The target was a PepSY domain-containing protein from Pseudomonadota, possibly a single domain of it, with this sequence: MKIRYIAVATAALLFTGAAVAGPQCTDAPQSEWMSQDTMKQNLDDQGYTIKKFKVTSGNCYEIYGMDKGGVKVEIYFNPVNGEVIKEERDD

The starting binder was a nanobody of 124 residues: QVKLEESGGGSVQTGGSLRLTCAASGRTSRIKIMGWFRQAPGKEREFVSGINLKSGSTGYADSVKGRFTISRDNAKNTVDLQMNSLKPEDTAIYYCAASLSSSGMTRPILYFYWGQGTQVTVSS

Here is the predicted structure of the unmutated complex.
């Protein structure tokens, strides 16, 4: 009589995540993005003051500036649809 | 680009009704949310109502709940705002707006397409 023991080895999955330098906004090609001028004009029309505008490595429109009330803001937009991905306020 | 045109504004007595219509034209297939905002003199632009064009889910500012109804006609690319039981406090320029994002219905910053506005005046 042979008794077979099946040892169930529980493998602990070690996930090593890469550090993400900044937000990821889109994988869409730039041909699908709203123009920078459209974004800037809309923010200006809503009373924002844009101090710096840049395209990030995560394919975001990042702005540094002030909102309508003069509060310092840093906002990351998805350039395809204008969604706010990250927002920091100094209030 | 997307173009929004409002219609249906005007003057009415307290307790009256108006129906606003917003027609969207151009590249409308990517619009996720259409909304109504209003701005009275000396006040900030405020959210009134919005609708998710796919799900039909709606949102209302507390000041208009039970009095205003938003509806959509996806075949015509229009959104209507039925305004009943109007009060002098509802006097404002009403703006239609469109968002390509499905989140943040009440935040003006998420709307990148705006109409020119239509005046609604409610007299005592």

Residues are numbered sequentially along each chain, not by an antibody scheme. All structures and outcomes here are computational predictions, computed by a model rather than measured in a laboratory.

The site on the target combined a helical stretch bearing Met39, Asn42, Leu43 and Gln46 with a loop running from Val80 to Val84. It also took in Met34 and Tyr48 from other loops, and Phe77 and Glu87 from strands.

The starting binder met this surface with its CDR3. Its Ile109 lay against the target's Leu43, Tyr48 and Phe77, and its Phe112 against the target's Met34, Met39, Asn42, Phe77 and Gly82. The binder's Pro108 and Tyr111 made backbone hydrogen bonds to Gln46 and Asn42, respectively. Along the target's loop, the binder's Leu100 touched Asn81, its Ser101 touched Glu83, and its Leu110 touched Glu83 and Val84. The binder's Arg107 formed a salt bridge with the target's Glu87.

Each round made one mutation in the binder and compared the result with the parent sequence, meaning the best design up to that point.

The first round made Pro108→Ser in CDR3, and by the model the variant was about as likely to bind as the parent sequence. Proline had offered only a backbone hydrogen bond to the target's Gln46. Serine kept that bond and added another to the same residue, while the binder's Arg30 gained one to the backbone of the target's Glu32. Hydrogen bonds at a protein surface compete with bonds to water, which may be why these additions brought no clear benefit. Proline stayed.

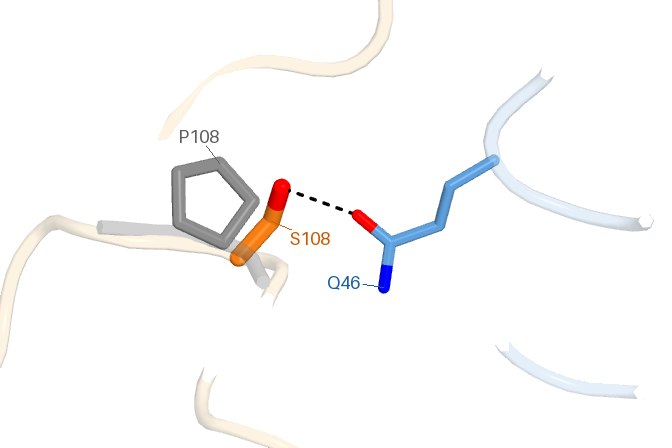
Pro108→Ser beside the target's Gln46, with the old side chain in gray, the new one in orange and target residues in blue. Here and below, any dashes link polar atoms that lie close in one sampled model; only those that persist from model to model count as bonds in the text.

Ser101→Ile, also in CDR3, left the predicted chance of binding essentially unchanged. Serine had rested against the target's Glu83, and the larger isoleucine reached Asn81 as well, although the binder's Leu110 lost its contact with Glu83. A hydrocarbon side chain has little to gain from such polar neighbours, so the extra contact was probably of modest value. The mutation was not kept.

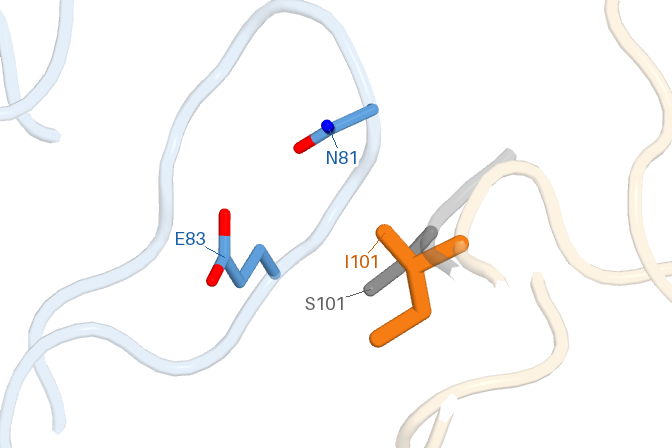
Ser101→Ile with the target's Asn81 and Glu83.

With Tyr111→Lys, the model judged the binder less likely to bind. This CDR3 tyrosine had made a backbone hydrogen bond to Asn42 in the target's helix, whereas the lysine variant could not be placed on the target with confidence. Lysine has the same backbone atoms, so that bond alone did not explain the result. The aromatic ring may have helped hold CDR3 in a shape that a flexible, charged chain could not support. Tyrosine was retained.

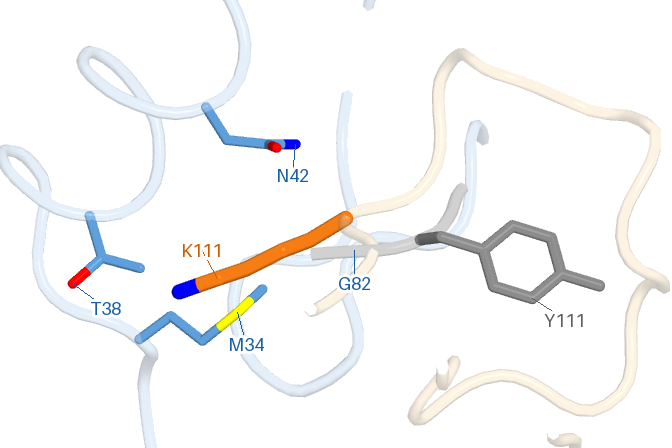
Tyr111→Lys laid onto the earlier design's pose, with the target's Met34, Thr38, Asn42 and Gly82.

Next came Leu100→Ser, which lowered the modelled likelihood of binding. The CDR3 leucine had packed against Asn81 in the target's loop, and with serine there was no reliable arrangement of the complex. Although asparagine is polar, a small polar partner did not serve here. Leucine's bulk probably covered this edge of the site or braced the binder's own loop, and it remained in the parent sequence.

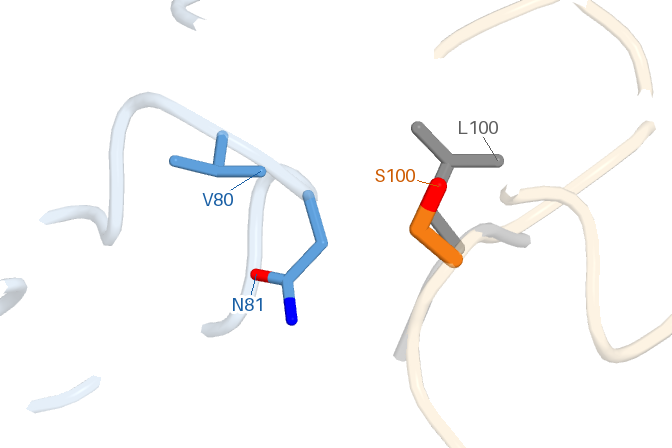
Leu100→Ser near the target's Val80 and Asn81.

The following round made Met34→Ile in the binder's CDR1, a residue distinct from the target's own Met34. By the model, this design was more likely to bind. Neither methionine nor isoleucine made a steady contact with the target, and the binder's Leu110 actually lost its packing against the target's Glu83, so the contacts did not explain the gain. Position 34 usually points into a nanobody's core, where a stiffer, branched side chain might have steadied the binding loops. The Ile34 design became the parent sequence.

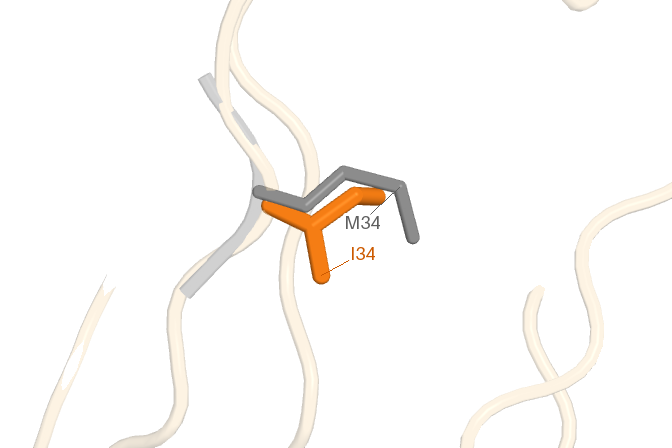
Met34→Ile in the binder, with no target residue close enough to be drawn.

Ser101→Glu made binding far less likely in the model's estimate. In the new parent sequence, this serine lay against both Asn81 and Glu83 of the target, but the glutamate variant found no convincing position. Repulsion was the natural inference, because the mutation brought a negative charge next to that of Glu83. The uncharged isoleucine had been tolerated at the same place. Serine stayed.

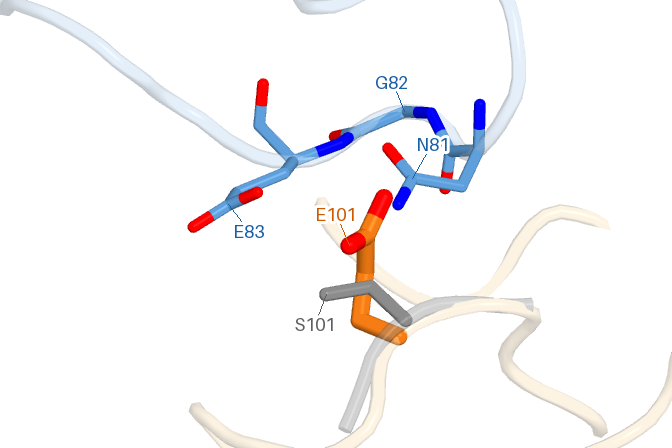
Ser101→Glu laid onto the earlier design's pose, with the target's Asn81, Gly82 and Glu83.

After Pro108→Arg, the design was predicted to be less likely to bind. Arginine packed against the target's Gln46 but no longer made the backbone hydrogen bond that both proline and serine had provided. The binder's Leu110 regained its contact with the target's Glu83, which was not enough to compensate. The long, charged side chain may have shifted the backbone away from its partner on the helix. The parent sequence was unchanged.

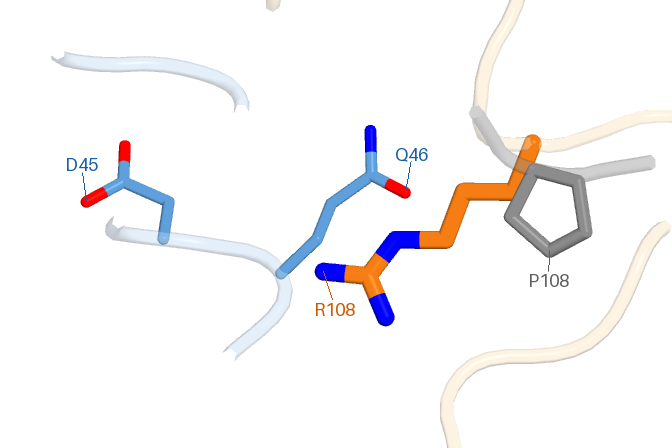
Pro108→Arg with the target's Asp45 and Gln46.

The model rated Leu110→Asp, in CDR3, as much less likely to bind. Leucine was by then only grazing the target's Gly82 and Val84, yet with aspartate the whole complex became uncertain. Losing so light a contact seemed too small a cause for so large an effect. More plausibly, aspartate introduced a penalty of its own by placing a negative charge close to the target's Glu83. It was discarded.

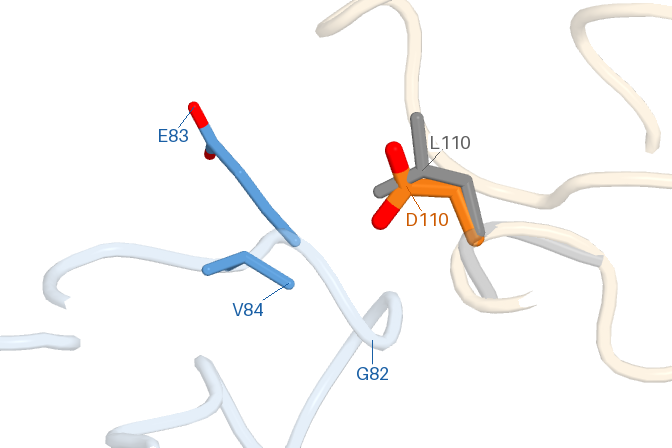
Leu110→Asp laid onto the earlier design's pose, with the target's Gly82, Glu83 and Val84.

At the same position, Leu110→Gln raised the predicted likelihood of binding. Where leucine had merely brushed the target's loop, glutamine packed against Glu83 and Val84 and made a hydrogen bond to the backbone of Val84. The binder's Ser103 also gained a hydrogen bond to the target's Glu83. Glutamine is longer than aspartate and carries a neutral amide, so it could presumably reach the loop's backbone without being repelled by the neighbouring acid. Gln110 joined Ile34 in the parent sequence.

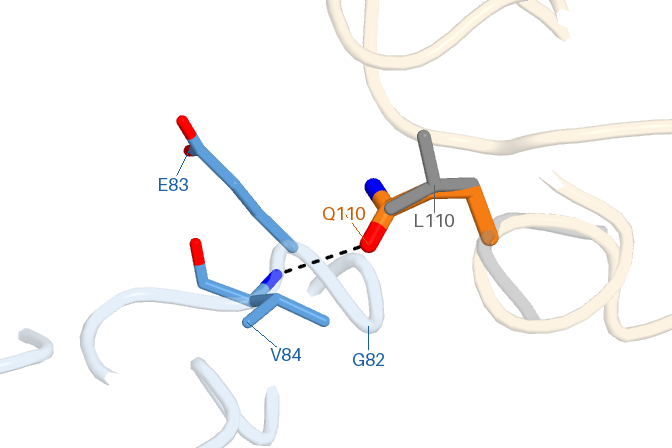
Leu110→Gln with the target's Gly82, Glu83 and Val84.

Ile33→Val, in CDR1, produced a design that the model found no more or less likely to bind. Neither residue held a steady contact with the target. Valine keeps the branched, hydrophobic character of isoleucine with one carbon fewer, and that difference apparently mattered little here. Isoleucine was left in place.

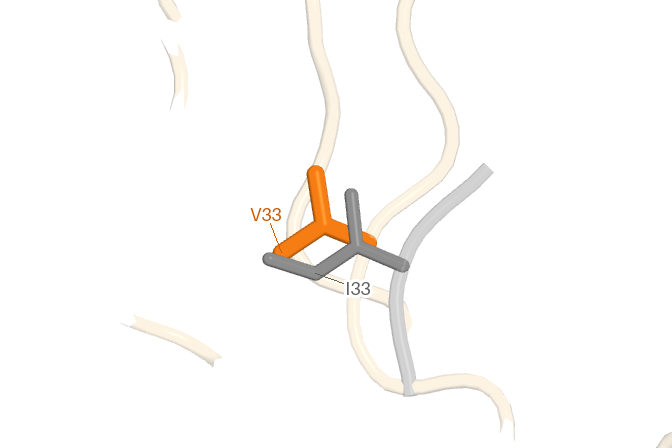
Ile33→Val in the binder, with no target residue near enough to appear.

A round with Ser101→Phe gave a variant far less likely to bind, according to the model. Serine had been packed against the target's Glu83, and with phenylalanine the binder had no dependable placement. Charge could not be the cause, and hydrophobicity alone was a poor explanation because isoleucine had been tolerated in an earlier parent sequence. The large, rigid ring probably needed more room than the target's loop allowed. Serine was kept.

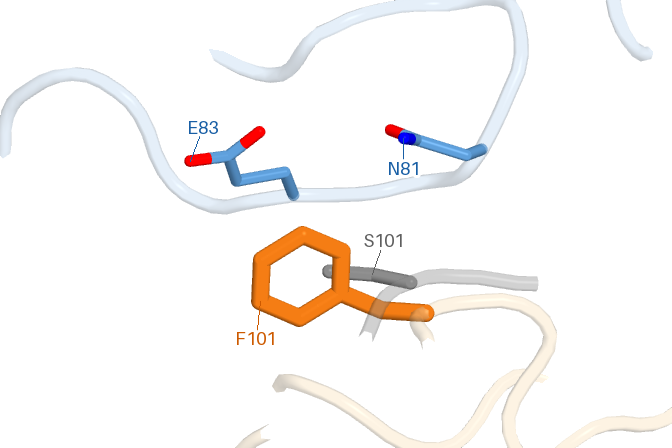
Ser101→Phe beside the target's Asn81 and Glu83.

Phe112→Thr sharply reduced the modelled chance of binding. This CDR3 phenylalanine had nestled among the target's Met34, Met39, Asn42, Phe77 and Gly82, linking the helical side of the site to the loop. The threonine variant yielded no trustworthy complex. Methionines and an aromatic ring make good surroundings for a phenyl group, and a short, polar side chain would have left much of that space empty. Phe112 therefore looked like an anchor, and it stayed.

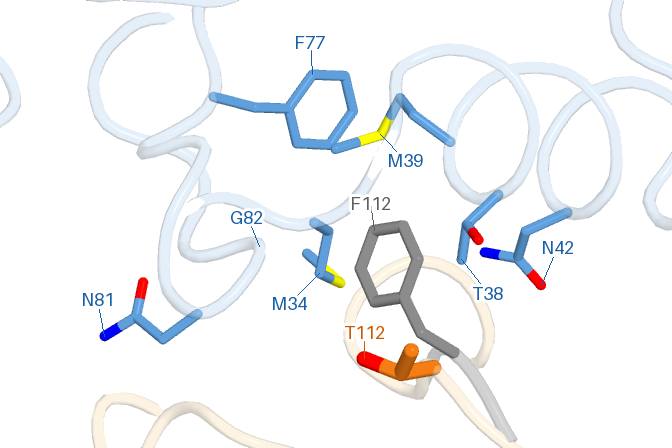
Phe112→Thr laid onto the earlier design's pose, with target residues including Met34, Met39, Asn42, Phe77 and Gly82.

Ser101→Glu was then tried in the parent sequence containing Gln110, and the model again made it far less likely to bind. Serine's packing against the target's Glu83 gave way to a complex that could not be modelled with confidence. The same result in two backgrounds strengthened the inference that an acidic side chain clashed with this part of the target. The mutation was again set aside.

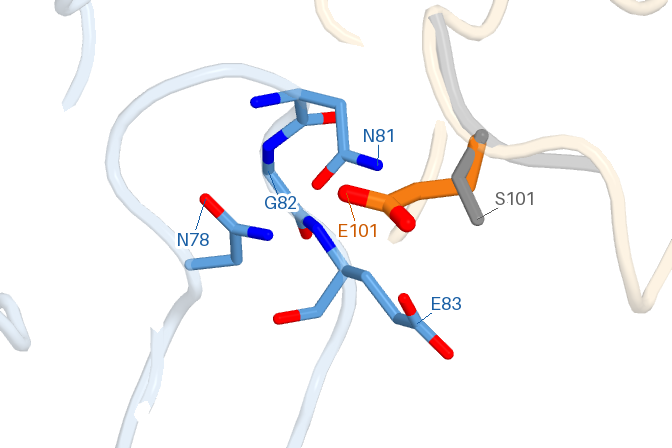
Ser101→Glu laid onto the earlier design's pose, with the target's Asn78, Asn81, Gly82 and Glu83.

For Pro108→Thr, the predicted likelihood of binding stayed about level. Like serine, threonine preserved the backbone hydrogen bond to the target's Gln46 and added a further bond to that residue. Meanwhile the binder's Phe112 lost contact with the target's Phe77. Both hydroxyl side chains had now made an extra bond here with no clear return, and proline remained.

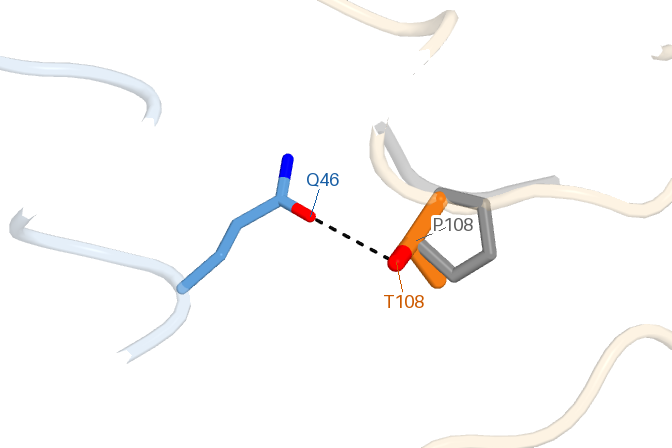
Pro108→Thr next to the target's Gln46.

Pro108→Met made the design more likely to bind, by the model. Methionine kept the backbone hydrogen bond to the target's Gln46, and the new contacts appeared at its neighbours. The binder's Arg107 now packed against the target's Val84, while its Ile109 gained a backbone hydrogen bond to Asn42 and packing against Gln46. The binder's Phe112 lost its contact with the target's Phe77, as it had with threonine.

Removing proline's ring could not be the whole explanation, since serine, threonine and arginine had removed it too. A long, flexible, uncharged side chain may have let this stretch of CDR3 settle more closely against the target. Met108 was carried into the parent sequence.

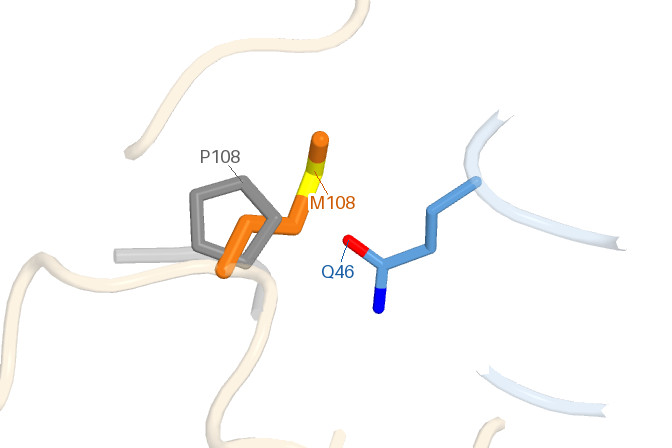
Pro108→Met with the target's Gln46.

Met105→Leu, in CDR3, made no appreciable difference to the model's view of binding. Neither side chain touched the target consistently. The two are hydrophobic and similar in size, so any role within the binder's loop was probably preserved. The parent sequence kept methionine.

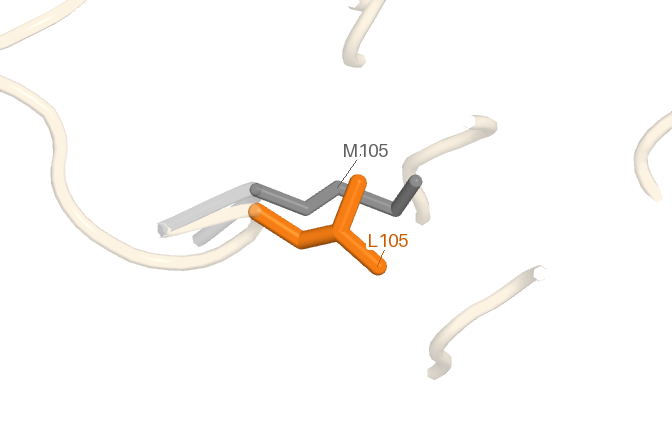
Met105→Leu in the binder, with no target residue within drawing range.

With Thr106→Asp, also in CDR3, binding was predicted to be roughly as likely as before. This position had no steady contact with the target before or after the mutation. The negative charge was presumably tolerated because, unlike those at positions 101 and 110, it was kept away from the target's Glu83. The mutation was not adopted.

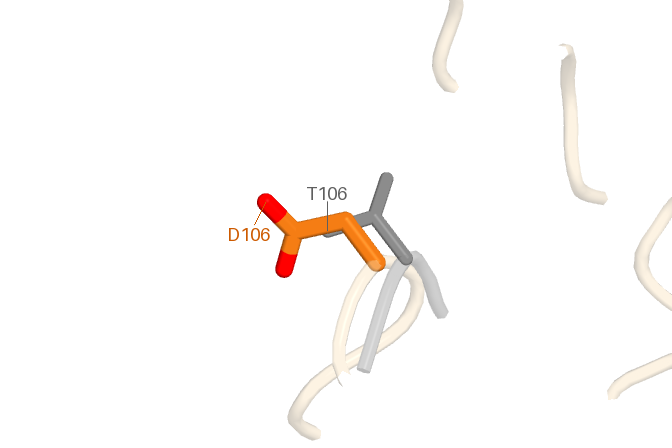
Thr106→Asp in the binder, with no target residue close enough to be shown.

The best design overall carried Met34→Ile, Leu110→Gln and Pro108→Met, and had this sequence: QVKLEESGGGSVQTGGSLRLTCAASGRTSRIKIIGWFRQAPGKEREFVSGINLKSGSTGYADSVKGRFTISRDNAKNTVDLQMNSLKPEDTAIYYCAASLSSSGMTRMIQYFYWGQGTQVTVSS

By the model, it was far more likely to bind than the starting nanobody, and its interface was predicted with confidence. Beyond CDR3, the binder's Arg30 made a hydrogen bond to the backbone of the target's Val80, and its framework residue Glu44 formed a salt bridge with the target's Lys68.

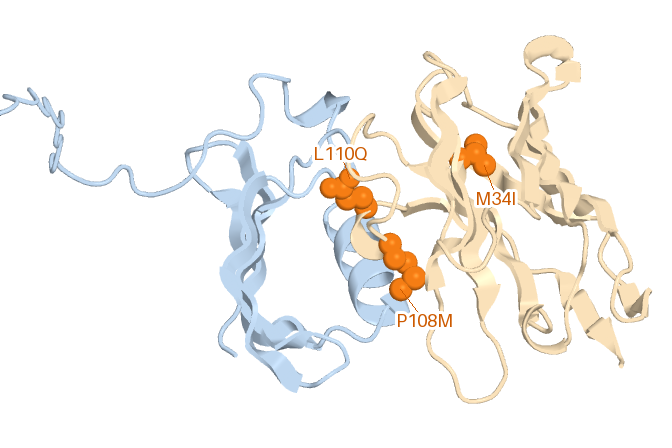
The whole final complex, with the target in pale blue, the binder in pale orange and the side chains that differ from the start as orange spheres.

For this target, the predictions favored a CDR3 that spanned the helix and the loop. They favored a large aromatic anchor at binder position 112, against the target's Met34 and Met39, and retention of Tyr111 and Leu100. The binder's Ile109 supplied hydrophobic packing against the target's Leu43, Tyr48 and Phe77, and its Arg107 a positive charge for Glu87, though neither was tested by mutation. Position 108 did best with methionine, which preserved the backbone bond to the target's Gln46. Facing the target's Glu83 and Val84, the preference was for a neutral amide at 110 and an uncharged residue of modest size at 101. Away from the interface, isoleucine was favored over methionine at binder position 34.

The predictions argued against acidic residues at 101 or 110, a bulky ring at 101, arginine at 108, lysine at 111, and small polar replacements at 100 or 112.